Q: The target is PmiA, a phagosome maturation inhibitor from Mycobacteriaceae: MTTLEDFFLSPEAALAPGAAPPVNPFTDDDALLEAQIIEVRYDGIRSVLGIILEMRLAERISESSTALIVASEVTHYSWKQVDRKGGRTAWTIIGSVPEPNGPGVKLQLTLSPSAALSFTSNRASFYSVRINELENAAPPDYVEESLSEIRNGIARWNSEVDVVHSVCGV

The starting nanobody, numbered sequentially along its chain, is: EVQLVESGGGLVQAGESLRLSCAASGSTLPLIFEGWYRQPPGKQREGVAAILSDGYKIYAESVKGRFAISKANAKNTVYLQMNSLRPEDTAVYYCKVENRRGVYWGQGTQVTVSS

Predicted structure:
């Protein structure tokens, strides 16, 4: 069985036999529109960045509940946000801008209500995946539900997955 | 768009070698991913080996040490050298390439390894 974390930890994940997504996040502006950031994870030993995306409200890549970006040989990443004063939000992507013409991969994500996430890496991969228990459920309400309810209603690193799409970056 | 022509498959005995070739034509855009996949009888397609945009090579654990991926840029061709073949390597082998415009698959070539 394959988990979401296996794609973050294993170099073999780049061999995943997913179909091409309808838009490529590493070359097409706004490919990730209306996806939401669930988690950002950085492995400092391997210089690998993982970004778990909630896809059930996504506009342009909408065939599965969840996606993962894995950036390898990261040289820069940045998360900036306003002070939420303990509030919770669904950080929704309102702009995704790749830079396709340099060596490596750059991606800039603009997030509602007010945050930004960006990275620069030598390589990146995008995987959209099915997680059976999530595919027919709405994403949780981050304001009204408890943290336990929210966590049970979104992807986790130990979630079992089936790959739908895969594509490598520049 | 990219057209892919695979060749080099066939029937061989266990322990022998084959070299698969995949020639790409139809676009001047640089390739950012070149890989080989296989579909064994009655099983799902699985990844075998790839060369990524920076030259990094990845192999499935089941083929490490036996298979080698390489490319000849002047010929727009990616190769899979398959040594020490086993009956469980029997499959249809497909090449896959990506450029900035899309993902392209070959038609497949049959490899049969008899014991």
């Amino acid at each position: 069985m394959t988990t979401l974390e296996d794609f973050f930890l294993s170099p073999e994940a780049a061999l995943a036999p997913g179909a091409a997504p309808p838009v490529n996040p590493f070359t097409d502006d706004d490919a990730l529109l209306e996806a939401q950031i669930i988690e950002v994870r950085y492995d400092g030993i391997r210089s690998v960045l993982g970004i778990i995306l909630e896809m059930r409200l996504a506009e342009r890549i909408s065939e599965s509940s969840t996606a993962l970006i894995v950036a390898s040989e990261v040289t820069h990443y940045s998360w900036k946000q306003v002070d939420r004063k303990g509030g919770r939000t669904a950080w929704t992507i309102i702009g995704s801008v790749p830079e396709p013409n340099g060596p490596g991969v750059k991606l800039q994500l603009t997030l509602s209500p007010s945050a930004a996430l960006s990275f620069t890496s030598n390589r990146a991969s995008f995987y959209s995946v099915r997680i059976n228990e999530l595919e027919n459920a709405a994403p949780p309400d981050y304001v009204e539900e408890s943290l336990s309810e929210i966590r049970n209603g979104i992807a986790r690193w130990n979630s079992e997955v089936d790959v739908v799409h895969s594509v490598c970056g520049v | 768009e990219v057209q892919l022509v695979e060749s080099g498959g066939g029937l061989v005995q266990a322990g022998e070698s084959l070299r698969l070739s995949c020639a790409a034509s139809g676009s001047t855009l640089p390739l950012i991913f070149e890989g080989w996949y296989r579909q064994p009888p009655g099983k799902q397609r699985e990844g075998v080996a790839a060369i990524l945009s920076d030259g990094y090579k990845i192999y499935a654990e089941s083929v490490k040490g036996r298979f080698a991926i390489s490319k000849a840029n002047a010929k727009n061709t990616v190769y899979l050298q398959m040594n020490s073949l086993r009956p469980e390597d029997t499959a249809v082998y497909y090449c896959k390439v990506e450029n900035r415009r899309g993902v392209y698959w070959g038609q497949g070539t049959q490899v049969t390894v008899s014991s």

A: All structures and binding effects here are computed, and none has been measured.

Q: How is binding affected by D54E+Y59T?

A: Negatively, the prediction says. In the starting design, CDR2's Asp54 forms a salt bridge with target Arg123, while Tyr59 only grazes target Glu12 and Leu15. The mutant has no reliable pose, so contacts cannot explain the decline. The starting design remains the baseline.

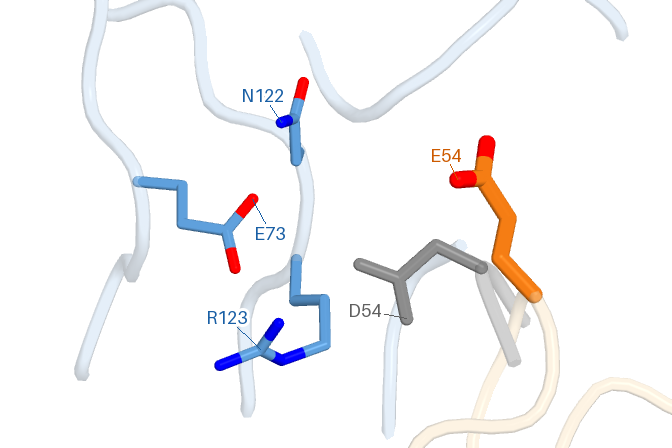
D54E near target Glu73, Asn122 and Arg123, with the old side chain gray, the new one orange and target residues blue. In every panel, a dashed line is a polar contact in that particular model; the description keeps to bonds found in a majority of the models.

Q: I'm worried L52Y+V103Q might wreck binding. Should I be?

A: No, predicted binding improves greatly. In CDR2, Leu52 rests against target Arg123, whereas Tyr52 also reaches Cys168 and Val170. In CDR3, Gln103 keeps valine's contact with target Ala20 and adds a hydrogen bond to the Ser166 backbone. The broader ring and the new polar link may both help, despite a lost hydrogen bond between binder Glu61 and target Glu12. This becomes the baseline.

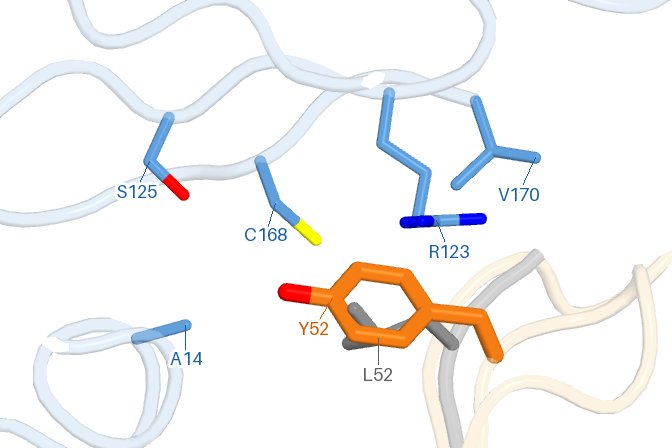
L52Y with target Arg123, Cys168 and Val170.

Q: Could F33K cost the binder some of its grip?

A: Yes, the modelled grip loosens sharply. Phe33 in CDR1 lies against target Cys168, and with lysine no dependable pose emerges. A charged, flexible chain is probably a poor replacement for a ring on this nonpolar contact. The baseline stays.

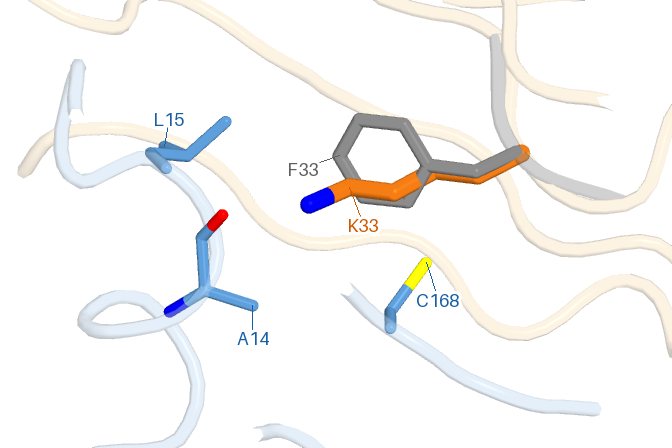
F33K laid onto the earlier design's pose, with target Ala14, Leu15 and Cys168.

Q: Will I32P+F33M let the binder engage more strongly?

A: No, it is expected to engage far less strongly. In CDR1, Pro32 settles against target Val170, which Ile32 only brushes, and Met33 retains phenylalanine's contact with target Cys168. Binder Tyr52, however, loses Cys168, and binder Asp54 sits near the like-charged target Glu73. Proline may distort the loop, or the missing ring may matter. Neither substitution is kept.

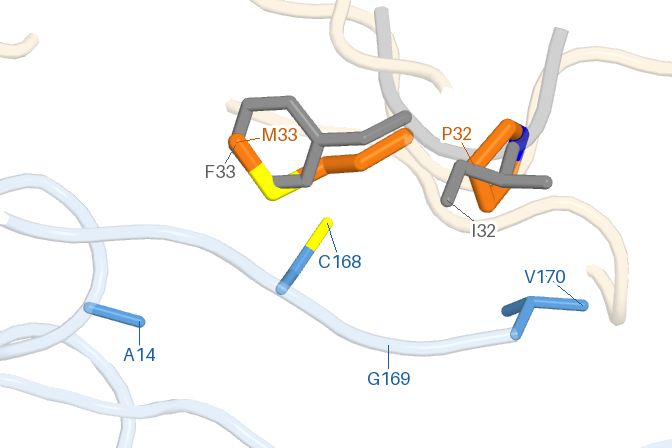
I32P+F33M beside target Cys168, Gly169 and Val170.

Q: Could Y59T+R100N give the binder a tighter hold?

A: Yes, a tighter hold is predicted. Thr59, like the tyrosine, scarcely meets the target. In CDR3, Asn100 nestles against target Thr27, which Arg100 only skims. Binder Ile32 also gains contact with target Cys168, and binder Asp54 with target Val170, while binder Ile58 loses target Ala14. This mutant alone cannot show which substitution helps, and both enter the baseline.

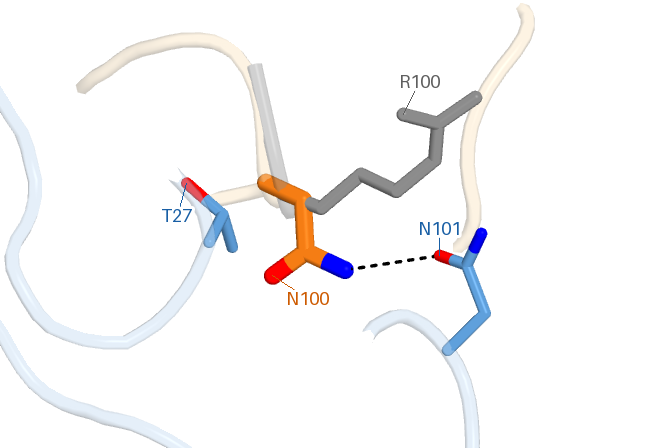
R100N near target Thr27 and Asn101.

Q: What does E98Q do to affinity?

A: It raises the computed affinity. Glu98 in CDR3 hydrogen-bonds to the backbone of target Cys168. Gln98 preserves that bond and also packs against the residue, although framework Tyr37 loses target Leu15. A neutral amide plausibly suits this spot because it costs less to strip of water than a carboxylate. E98Q is carried forward.

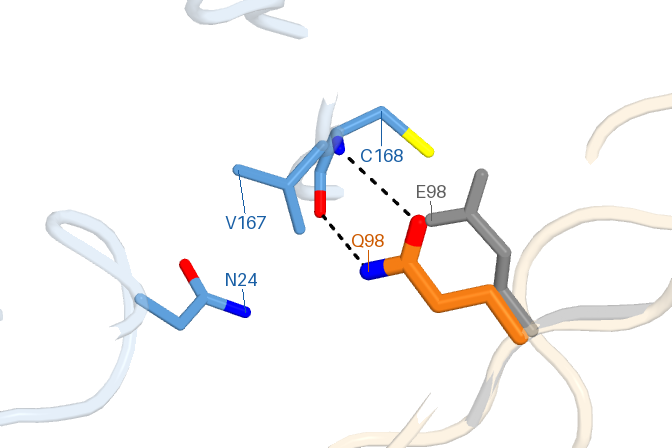
E98Q with target Asn24, Val167 and Cys168.

Q: How does binding respond to Y56D+Q98W?

A: Very negatively in the model, which finds no convincing pose. In the baseline, CDR2's Tyr56 leans on target Arg123, and Gln98 bonds to the target's Cys168 backbone. Aspartate might be expected to attract arginine, but it gives up the ring's broad surface, while tryptophan may be too bulky at 98. Either could be responsible, and both are dropped.

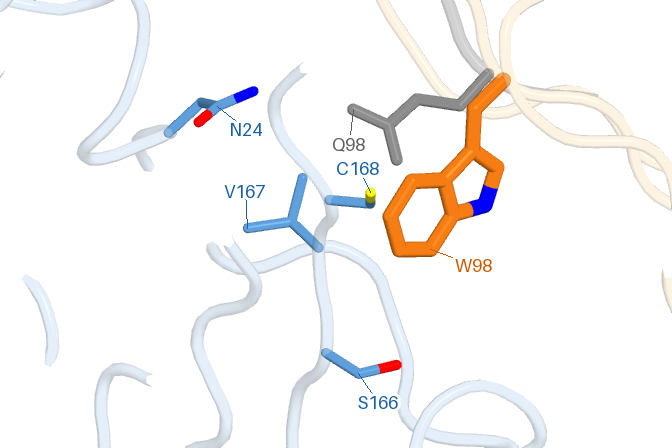
Q98W near target Ser166, Val167 and Cys168.

Q: Should I worry that Y56R+K96R might wreck binding?

A: Binding is predicted to worsen. Arg56 still lies along target Arg123, as tyrosine does, but brings two positive charges together. In CDR3, Arg96 hydrogen-bonds to target Ser166 and the Gly18 backbone, residues that Lys96 hardly reaches. Repulsion may outweigh those bonds, or Arg96 may carry its own cost. The baseline is unchanged.

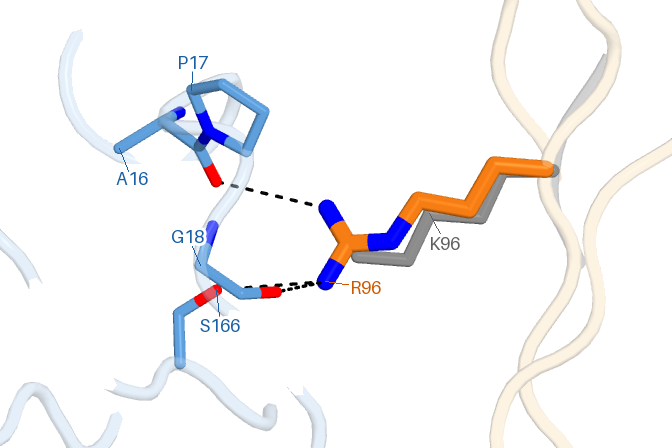
K96R with target Pro17, Gly18 and Ser166.

Q: Could Y56M+K96R cost the binder some grip?

A: Yes, the predicted grip loosens. Met56 maintains the contact with target Arg123 without any repulsion, and Arg96 makes the same two new hydrogen bonds. Like charges therefore cannot explain both results. Both mutants lose the Tyr56 ring and both contain Arg96, so the cause stays open. Neither substitution is adopted.

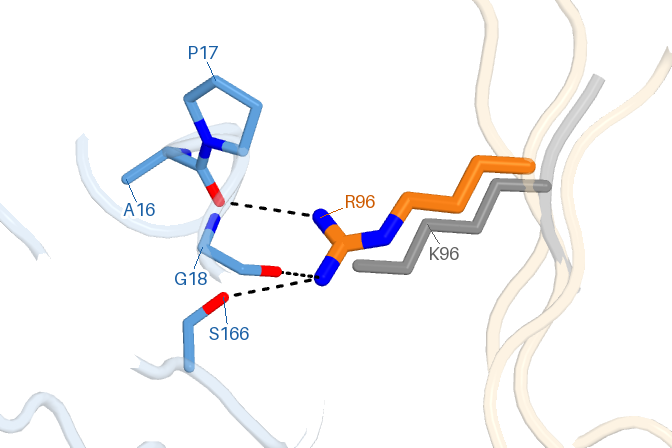
K96R beside target Ala16, Gly18 and Ser166.

Q: Will D54E alone let the binder engage more strongly?

A: No, less strongly, according to the model. Glu54 keeps the salt bridge with target Arg123 and is no longer close to the like-charged target Glu73, but it loses aspartate's contact with target Val170. The shorter side chain seems to fit better, so charge alone is not enough. Asp54 stays.

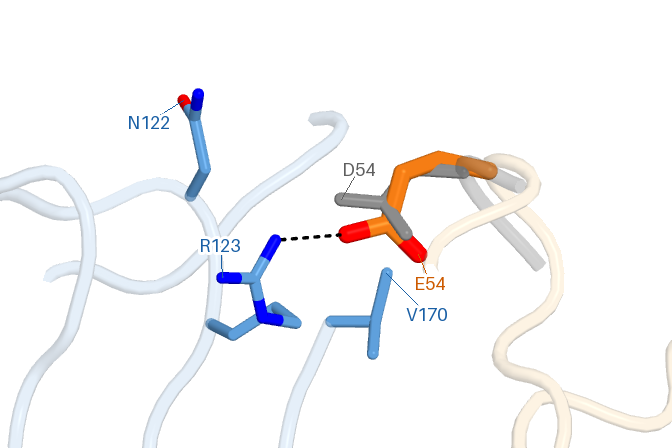
D54E with target Asn122, Arg123 and Val170.

Q: Could A50S+D54I tighten the hold?

A: No, a much looser hold is predicted, with no trustworthy pose. Ala50 in CDR2 makes only glancing contact with target Leu15, whereas Asp54 pairs with target Arg123. Isoleucine cannot form that salt bridge, which is a likely cause, though serine's share is unknown. The baseline stands.

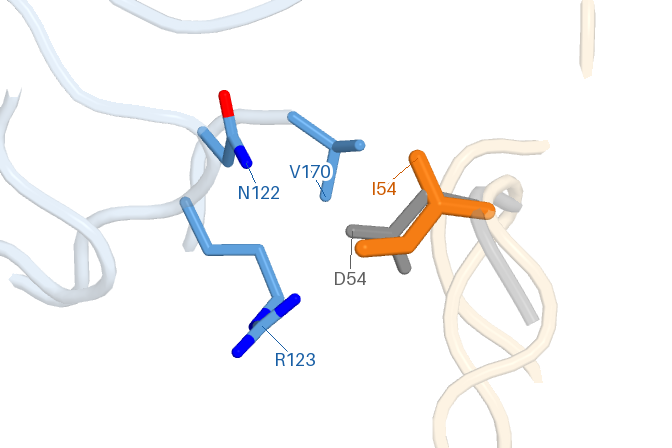
D54I laid onto the earlier design's pose, with target Asn122, Arg123 and Val170.

Q: What does Y52F do to affinity?

A: Nothing meaningful; predicted affinity holds steady. Phe52 covers target Arg123, Cys168 and Val170 just as Tyr52 does, suggesting that the ring does the work and the hydroxyl is dispensable. Binder Gln98 loses its packing against target Cys168 at no evident cost. The baseline keeps tyrosine.

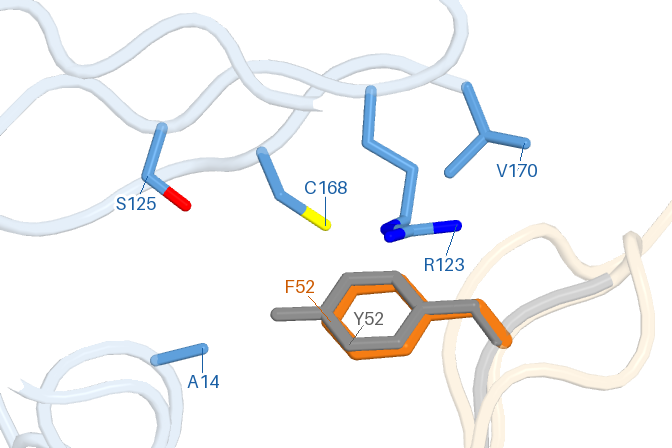
Y52F with target Arg123, Cys168 and Val170.

Q: How is binding affected by Q98Y?

A: Very negatively, by prediction. Tyr98 presses against target Val167 and Cys168 but loses glutamine's hydrogen bond to the Cys168 backbone. Glutamate also makes that bond, so the site appears to favor a slender polar side chain over extra aromatic surface. Gln98 is retained.

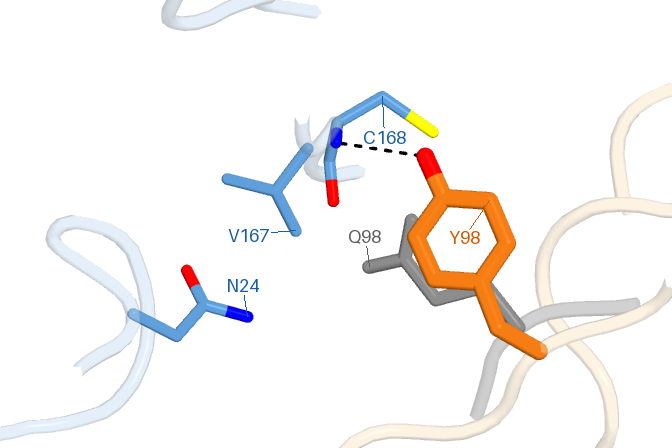
Q98Y near target Asn24, Val167 and Cys168.

Q: I'm worried N100R might wreck binding. Should I be?

A: No, it seems to leave modelled binding alone. Restoring arginine trades Asn100's packing against target Thr27 for faint contact with target Thr27 and Pro100. This hints that the earlier gain from Y59T+R100N owes more to Thr59, although its sparse contacts do not explain why. Asn100 remains.

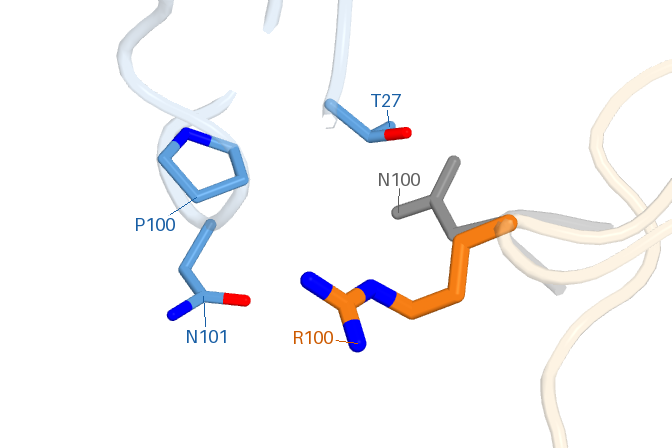
N100R with target Thr27, Pro100 and Asn101.

Q: Could Q103W cost the binder some of its grip?

A: Yes, the computed grip loosens greatly. Like glutamine, Trp103 touches target Ala20 and hydrogen-bonds to the Ser166 backbone, and it adds packing against Ser166. These contacts do not account for the drop, though the large, rigid ring may be hard to accommodate. Gln103 stays.

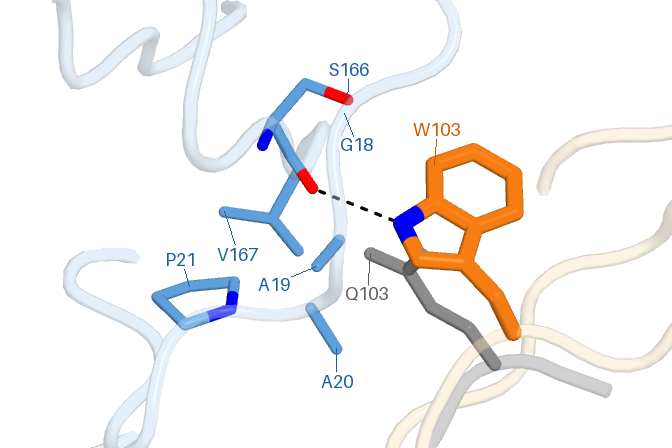
Q103W with target Ala20, Pro21 and Ser166.

Q: Which design is best overall?

A: The one carrying L52Y+Y59T+E98Q+R100N+V103Q. It is predicted to bind far better than the starting design, with a confidently modelled interface.

Its sequence is: EVQLVESGGGLVQAGESLRLSCAASGSTLPLIFEGWYRQPPGKQREGVAAIYSDGYKITAESVKGRFAISKANAKNTVYLQMNSLRPEDTAVYYCKVQNNRGQYWGQGTQVTVSS

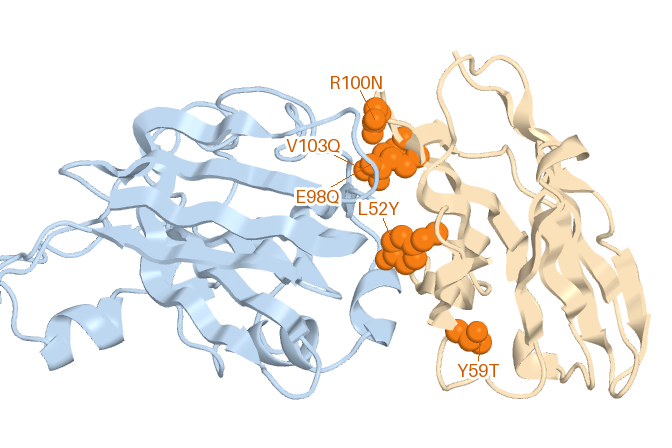
The whole final complex, with the target pale blue, the binder pale orange and side chains that differ from the start as orange spheres.

Q: What does this target want from a binder?

A: The predictions favor nonpolar cover over target Cys168 and Val170, supplied by binder Ile32, Phe33 and an aromatic ring at 52, either tyrosine or phenylalanine. At target Arg123, they favor a short acidic partner, binder Asp54, with Tyr56 probably helping alongside. Along the target's Ser166 to Cys168 strand, they favor glutamines at binder positions 98 and 103 that hydrogen-bond to the backbone.

Binder Tyr37, Ile58 and Glu61 complete the interface against the target's Pro11 to Pro17 stretch, but their preferences are untested. Thr59 seems worth keeping, and binder position 100 accepts either asparagine or arginine.

The predictions argue against lysine at 33, a longer acid at 54, and bulky aromatics at 98 or 103. Pro32, Met33, Ser50, Ile54, Arg96 and replacements for Tyr56 are also suspect, though they appear only in paired substitutions. Added contacts alone do not ensure better predicted binding, and side-chain size and shape seem to count as well.